This site asked a binder to handle two kinds of chemistry at once: a largely helical surface studded with acidic and other polar side chains, and the small hydrophobic patches between them. The target was a GreA/GreB C-terminal domain-containing protein from Fictibacillus, possibly just one domain of it, and the binder was an antibody Fv, numbered sequentially along each chain. All structures were computed rather than measured, so read every effect on binding as a prediction.

Target: MSMSNVIMLTKEGIQMLKKEIDELTLEINTAESGSRLLMRQRIQEIAAVLDDAVTMPDIREQGDVVELGSFVTLQEQEFMDCFSMTIVHPFEANHLHSRVSALSPVARAMLGKPVNAVIHAELPEEDSISYRIVDIQNCRR

Starting Fv: VH: QVQLKESGPDLVQPSQTLSLTCTVSGFSLTEYKVHWVRQPPGKGLEWVGTLRPNGITVYNSALKSRLSISRDTSKNQVFLKLSSLETEDTAMYYCTRDNSGKTISGGMGYWGQGTSVTVSS VL: DIQMTQTTSSLSASLGDRVTFSCRASQDVYSLLNWYQQKPDGTVKLLIFYTTNLDSGVPSRFSGSGSGTDYSLTIANLEQEDFATYFCQQVSQKPWTFGSGTKLEIK

Co-folded model of the target and the binder:
Amino acid sequence: MSMSNVIMLTKEGIQMLKKEIDELTLEINTAESGSRLLMRQRIQEIAAVLDDAVTMPDIREQGDVVELGSFVTLQEQEFMDCFSMTIVHPFEANHLHSRVSALSPVARAMLGKPVNAVIHAELPEEDSISYRIVDIQNCRR
Amino acid sequence: QVQLKESGPDLVQPSQTLSLTCTVSGFSLTEYKVHWVRQPPGKGLEWVGTLRPNGITVYNSALKSRLSISRDTSKNQVFLKLSSLETEDTAMYYCTRDNSGKTISGGMGYWGQGTSVTVSS
Amino acid sequence: DIQMTQTTSSLSASLGDRVTFSCRASQDVYSLLNWYQQKPDGTVKLLIFYTTNLDSGVPSRFSGSGSGTDYSLTIANLEQEDFATYFCQQVSQKPWTFGSGTKLEIK
């Protein structure tokens, strides 16, 4: 991705980052001098990313392979539980909302893979887990 | 000593294509963004488009269908072409660069003097 | 597109005064708001970026504030060179848009 000059962010990710700028701008007024510098640096980092970012299309359709922006449904192969995640740029990753960084072990294992591929990913404190990709919804180009 | 200077015709006719040149010095076009901004007489400023260091251009959607921005890095020049001119395209045209690469940076920190363009039959 | 409104087209003030310029956005711009000065000869200068940050070389008598849709530029202790036109600009959403400007005139 460093060789690509295009940063692709979701609409929700862009809004989240803009809200962070607002929060930091308010907090700077009461922060200690060392913290103020870090907050200003964070604001500039976000603003620079937003200035260059391209918004991914909102509409998704059936995809051939997992790519950045994919909404992916996985089935864990031991207990057969299903769950979904969106593969996103690291800058907008948020585990509480199932927005998984494209650089994460799970995402790296599934990028480029088609429906029905079985991938292996390590989870904290346990053996690698096998997942089958059961659905891929990609952003409309 | 960052400098930007706009040049081109001061009078053009409707339906023609405007061609402007921004000649830059004191920085590399491969390191900094260059913007085109215009100002109709007695009115506010309007962002026209941006040339990024990697050569990618971003255009104001209102002008996109008529607009082309390009560069010649060896000559330190950025070009603006605006086709199918209308009298409403009469404006002062500026080229600009983002502010210095400091710990914190943002905004259009360096401006050319501007070049006046009148579109009249 | 985000419309930027500077409802006051001109202000009159004396040397040494404090003046405040207002700028309102048609929707939240998340503090991604810049201020520019334009002299009568057409020269333009960046003053403030991202609401509160002074550009290098801008005197400390300039300051910015605001959030959401409402933003302000303040000049304390006006000097002769400050009589100019002031524009706000949002960079939250393309196309980036400017306000119509407020001209500061000497009383």
């Amino acid at each position: 991705m460093s060789m690509s000059n295009v940063i692709m962010l979701t609409k929700e990710g862009i809004q989240m980052l803009k809200k962070e700028i607002d929060e930091l701008t308010l907090e700077i007024n009461t922060a200690e001098s060392g913290s103020r510098l870090l907050m200003r640096q964070r604001i500039q980092e976000i603003a620079a990313v937003l200035d260059d970012a391209v918004t991914m299309p909102d509409i998704r359709e059936q995809g051939d392979v997992v790519e950045l922006g994919s909404f992916v449904t996985l089935q864990e192969q031991e207990f057969m539980d299903c769950f979904s995640m969106t593969i996103v740029h690291p800058f907008e990753a948020n585990h509480l909302h199932s927005r998984v960084s494209a650089l994460s072990p799970v995402a790296r294992a599934m990028l480029g893979k088609p429906v029905n591929a079985v991938i292996h990913a390590e989870l904290p404190e346990e053996d690698s887990i096998s997942y089958r990709i059961v659905d891929i919804q990609n952003c409309r180009r | 000593q960052v400098q930007l200077k706009e040049s081109g015709p001061d009078l053009v006719q409707p339906s023609q294509t405007l061609s402007l040149t921004c000649t830059v010095s004191g920085f590399s076009l491969t390191e900094y963004k260059v913007h085109w901004v215009r100002q109709p007489p007695g009115k506010g400023l309007e962002w026209v488009g941006t040339l990024r260091p990697n050569g990618i251009t971003v255009y104001n959607s209102a002008l996109k269908s008529r607009l082309s921005i390009s560069r010649d890095t060896s000559k330190n020049q950025v070009f603006l072409k605006l086709s199918s001119l209308e009298t409403e395209d009469t404006a002062m045209y500026y080229c600009t660069r983002d502010n210095s690469g400091k710990t914190i940076s943002g905004g259009m920190g360096y401006w050319g003097q501007g070049t006046s363009v009148t579109v009249s039959s | 597109d985000i419309q930027m409104t500077q409802t006051t087209s001109s202000l009159s003030a004396s040397l040494g005064d404090r003046v405040t310029f207002s700028c309102r956005a048609s929707q939240d711009v998340y503090s991604l708001l810049n201020w520019y000065q334009q002299k009568p000869d057409g020269t333009v200068k960046l003053l403030i970026f991202y609401t509160t940050n002074l550009d290098s070389g801008v005197p400390s008598r300039f300051s910015g504030s605001g959030s959401g849709t409402d933003y302000s530029l303040t000049i304390a202790n006006l000097e002769q060179e400050d009589f100019a036109t002031y524009f706000c600009q949002q960079v939250s959403q393309k196309p980036w848009t400017f306000g119509s400007g407020t001209k500061l005139e000497i009383k």

In the starting model, heavy Lys33 and Arg52, light Lys94 and light Trp96 gathered around target Asp51 and Asp52. Light CDR-L1 lay along target Lys18 to Thr25, and light Tyr50 rested on target Ile43 and Ala47. Each trial was compared with the reference, the best design up to that point. Below, binder residues are marked heavy or light, and their partners belong to the target.

Trial 1 was heavy N54D, in CDR-H2, where the asparagine only grazed Asn5. After this edit, the model showed a gain in affinity, and it became the reference. Heavy Asp54 hydrogen-bonded to Asn5 and packed against it, probably because a carboxylate is a good acceptor for an amide. Elsewhere, heavy Ile104 picked up Gln44, while heavy Lys33 lost its salt bridge to Asp51.

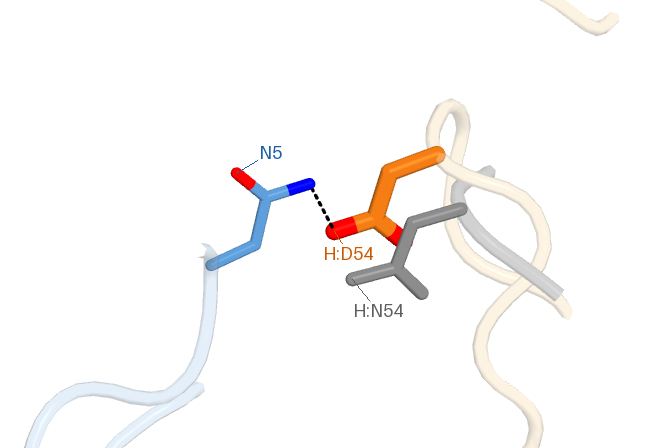
Heavy N54D beside Asn5, with the old side chain gray, the new one orange and target residues blue. In every panel, a dashed line is a polar contact in that particular model; only those that persist from model to model count as bonds in the text.

Trial 2 combined heavy K33L + light Y50A + light K94R. Heavy Lys33 had paired with Asp52, light Tyr50 had covered Gln44 and Ala47, and light Lys94 had hydrogen-bonded to the Asp51 backbone. Modelled with the target, the variant seemed a far weaker binder, with no dependable pose. Removing a charge pair and an aromatic ring could both have hurt, but the edits were not separated.

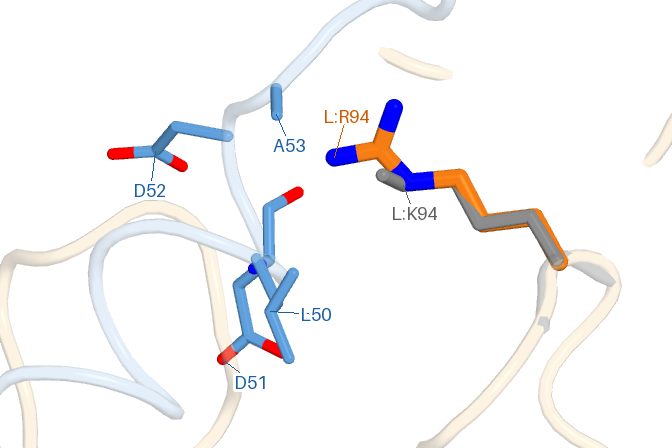
Light K94R, overlaid on the earlier pose, near target Leu50, Asp51 and Asp52.

Trial 3 was heavy S100P + light L32P + light W96D. Heavy Ser100 had brushed Asp51, light Leu32 had packed on Ile21, and light Trp96 had lain against Asp51. The set was expected to weaken the complex greatly, and its placement was uncertain. Prolines may have distorted the loops, and the new aspartate may have repelled Asp51.

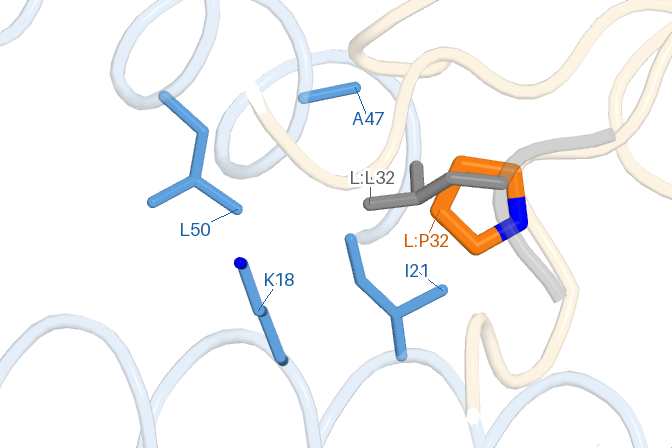
Light L32P, overlaid on the earlier pose, with target Lys18, Ile21, Ala47 and Leu50.

Trial 4 tried heavy I104L, at a CDR-H3 position touching Gln41 and Gln44. It was predicted to be affinity-neutral, so the reference stayed. The leucine kept only Gln41; heavy Lys33 regained Asp51, and heavy Asp54 stopped packing on Asn5. This position apparently did not need isoleucine's exact shape.

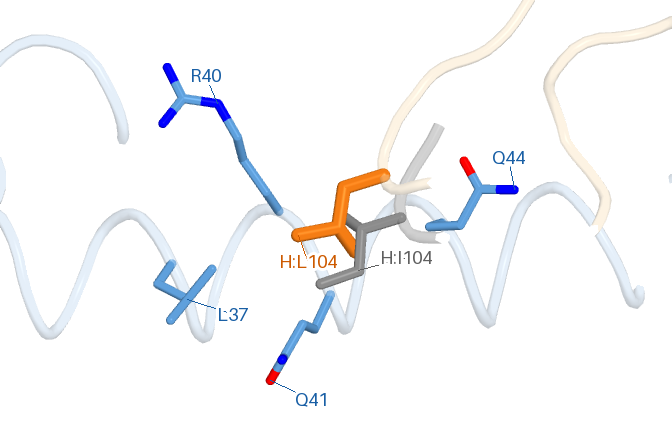
Heavy I104L among target Arg40, Gln41 and Gln44.

Trial 5, heavy R52S, replaced a CDR-H2 arginine that hydrogen-bonded to the Asn5 backbone and packed on Asp52. With this edit, predicted affinity fell steeply, and no reliable complex emerged. Serine was probably too short to reach either partner, and it offered no positive charge to the acidic patch.

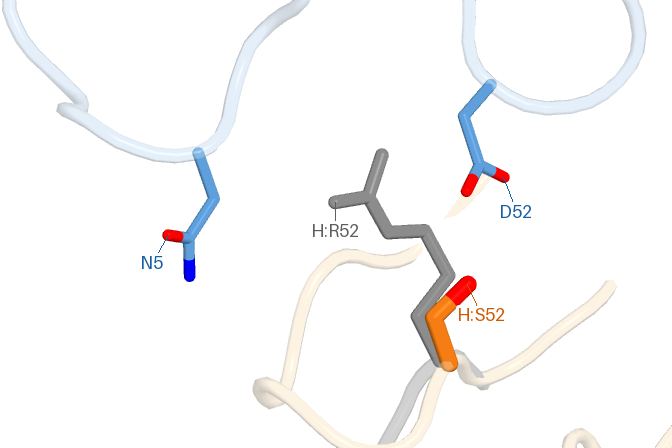
Heavy R52S, overlaid on the earlier pose, with target Asn5 and Asp52.

Trial 6, heavy D54L, changed the aspartate that hydrogen-bonded to Asn5 and packed against it. The modelled variant appeared to bind far more weakly and had no trustworthy pose. Leucine's side chain cannot hydrogen-bond. Since asparagine had been tolerated with little contact, a greasy group in this polar spot may have been a liability in itself.

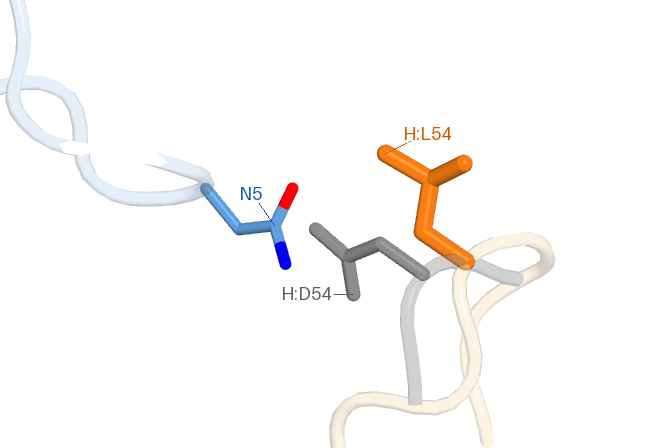
Heavy D54L next to target Asn5.

Trial 7 made light Y30F + Y50F + T51V. Light Tyr30 had hydrogen-bonded to Gln15 and packed on Lys18 and Asp22, light Tyr50 had rested on Gln44 and Ala47, and light Thr51 had no consistent partner. These edits were expected to weaken the complex severely, and the model could not place the Fv with confidence. Each removed a hydroxyl while roughly preserving shape, suggesting that at least one hydroxyl mattered for binding or loop structure.

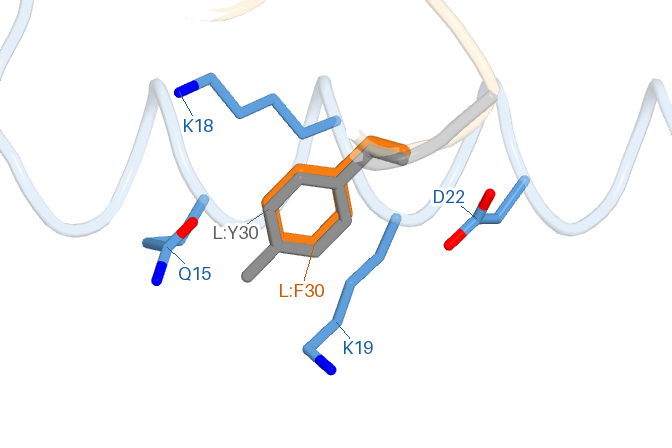
Light Y30F, overlaid on the earlier pose, with target Gln15, Lys18 and Asp22.

Trial 8 was light V91I, at a CDR-L3 valine in marginal contact with Asp51. The prediction was strongly affinity-reducing, without a credible pose. The contacts did not explain so large an effect, though the extra carbon might have crowded neighbouring loops.

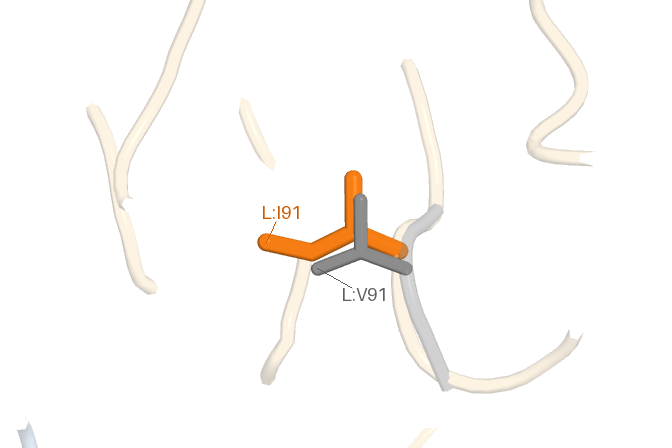
Light V91I, with no target residue close enough to draw.

Trial 9 joined heavy D54R + light S31L + light Y50D. Heavy Asp54 had engaged Asn5, light Ser31 had hydrogen-bonded to Asp22 and packed on Thr25, and light Tyr50 had covered Gln44 and Ala47. After these edits, the model showed a large loss in affinity and settled on no clear pose. A charge reversal, a lost hydroxyl and an acid replacing a ring were all plausible causes.

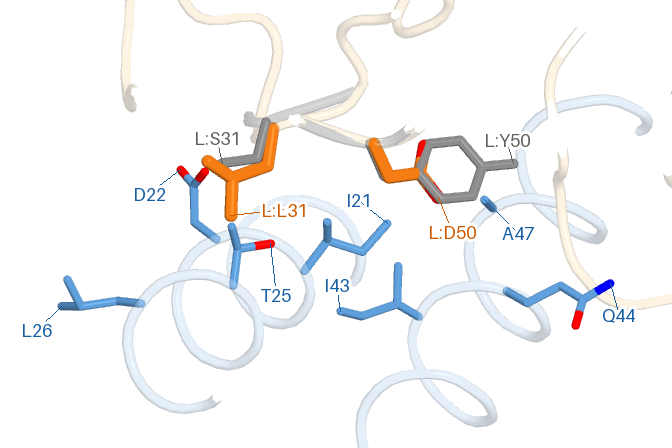
Light Y50D + S31L, overlaid on the earlier pose, near target Asp22, Thr25, Gln44 and Ala47.

Trial 10, light T52I, altered a CDR-L2 threonine with no stable target contact. In the modelled complex this variant seemed a stronger binder, and it became the reference. Light Ile52 packed on Thr25, probably adding hydrophobic contact at the interface edge. Heavy Lys33 regained Asp51 and heavy Asp54 lost its packing on Asn5, but both shifts had also accompanied the neutral trial 4.

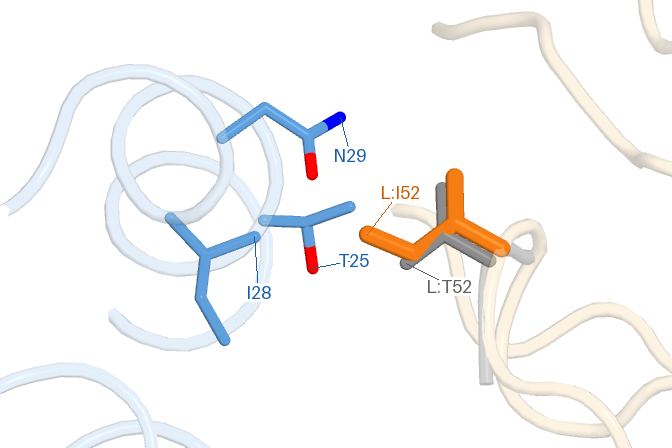
Light T52I with target Thr25, Ile28 and Asn29.

Trial 11 was heavy V58N + heavy N99T + light N53L. Neither heavy residue had a regular partner, and light Asn53 only skimmed Arg40. The combination was expected to strengthen the complex, and all three edits were carried forward. Light Leu53 packed on Arg40, plausibly along its aliphatic stem, while the edited heavy positions still made no lasting contact. CDR-H3 also shifted: heavy Ser105 gained a backbone-to-backbone hydrogen bond with Gln44 and packing on Ala47, and heavy Ile104 traded its backbone hydrogen bond to Gln44 for packing on Glu45. No single edit could be credited.

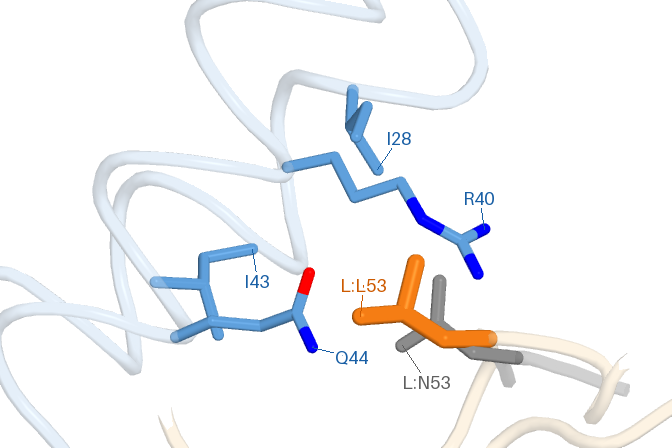
Light N53L with target Ile28, Arg40, Ile43 and Gln44.

Trial 12 tried heavy I104K, where the isoleucine now lay on Gln44 and Glu45. It came out affinity-neutral in the prediction and was not kept. The lysine packed on Gln41 and Gln44 without forming a salt bridge to Glu45. As with leucine, an aliphatic stretch seemed to be enough here.

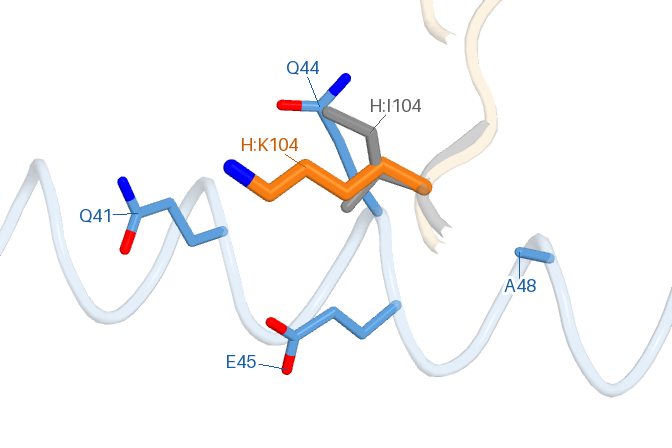
Heavy I104K near target Gln41, Gln44 and Glu45.

Trial 13, light Y30D, replaced the tyrosine that hydrogen-bonded to Gln15 and lay across Lys18 and Asp22. After this edit, predicted affinity dropped below the reference. Light Asp30 still packed on Lys18, but lost the Gln15 bond and brought negative charge close to Asp22. Repulsion and the missing ring probably both contributed.

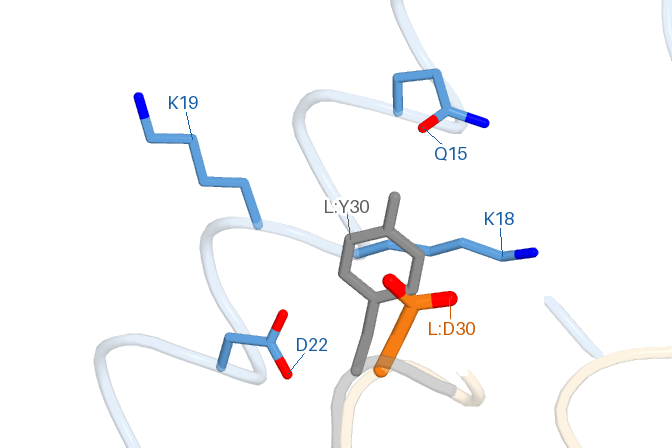
Light Y30D with target Gln15, Lys18 and Asp22.

Trial 14 was heavy T103H, at a CDR-H3 threonine on the fringe of Gln44, Glu45 and Ala48. The modelled variant seemed little different as a binder, and the reference stood. The histidine touched the same residues just as lightly, so its ring apparently added nothing useful.

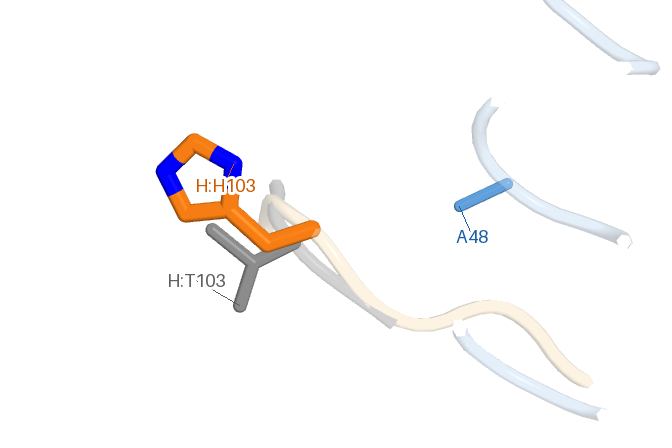
Heavy T103H near target Ala48.

Trial 15 combined heavy R52L + light F49Q + light I52E. Heavy Arg52 had packed on and salt-bridged Asp52, framework residue light Phe49 had packed on Gln44, and light Ile52 had rested on Thr25 and Ile28. The set was expected to weaken the complex sharply, and it gave no convincing pose. Losing the arginine fitted trial 5, but making two hydrophobic contacts polar could also have contributed.

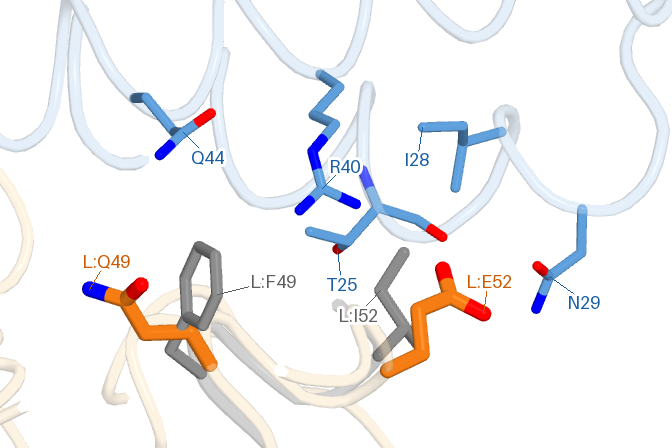
Light I52E + F49Q, overlaid on the earlier pose, with target Thr25, Ile28 and Gln44.

The best design was therefore the trial 11 reference, carrying heavy N54D + V58N + N99T and light T52I + N53L. It was predicted to bind far better than the start, with moderate confidence in the interface.

Final Fv: VH: QVQLKESGPDLVQPSQTLSLTCTVSGFSLTEYKVHWVRQPPGKGLEWVGTLRPDGITNYNSALKSRLSISRDTSKNQVFLKLSSLETEDTAMYYCTRDTSGKTISGGMGYWGQGTSVTVSS VL: DIQMTQTTSSLSASLGDRVTFSCRASQDVYSLLNWYQQKPDGTVKLLIFYTILLDSGVPSRFSGSGSGTDYSLTIANLEQEDFATYFCQQVSQKPWTFGSGTKLEIK

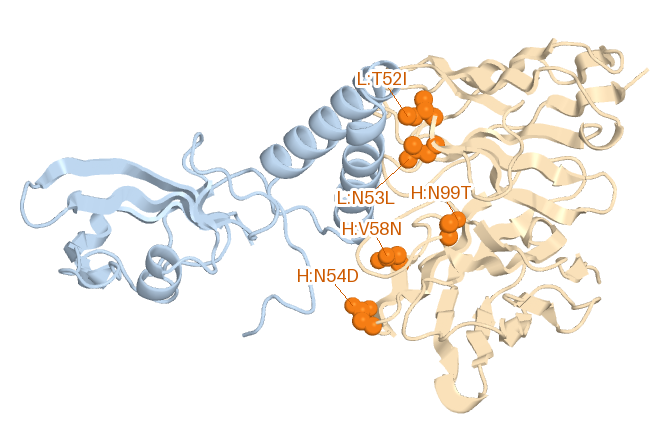
The whole final complex, with the target pale blue, the binder pale orange and side chains changed from the start as orange spheres.

For this target, the predictions favored positive charge facing Asp51 and Asp52, supplied by heavy Lys33 and Arg52, with light Lys94 and Trp96 alongside. Of these, only the arginine was tested alone. They favored a small polar residue at heavy 54, preferably aspartate, although its Asn5 contact did not persist in the final model. Along Gln15 to Thr25, the favored design used light Tyr30, Ser31 and Ser92 for hydrogen bonds and light Leu32 against Ile21. Aromatic light Phe49 and Tyr50 covered the Ile43 to Ala47 stretch, beside hydrogen bonds from heavy Ser100 and Ser105. Aliphatic light Ile52 and Leu53 extended the packing to Thr25, Ile28 and Arg40.

Heavy 103 and 104 tolerated the substitutions tried, without predicted gain. The models disfavored serine at heavy 52, leucine at heavy 54, isoleucine at light 91 and an acid at light 30, beside Asp22. Combinations that stripped hydroxyls or rings from the light chain, or put prolines into contacting loops, also fared poorly in the predictions, though the individual causes remained unresolved.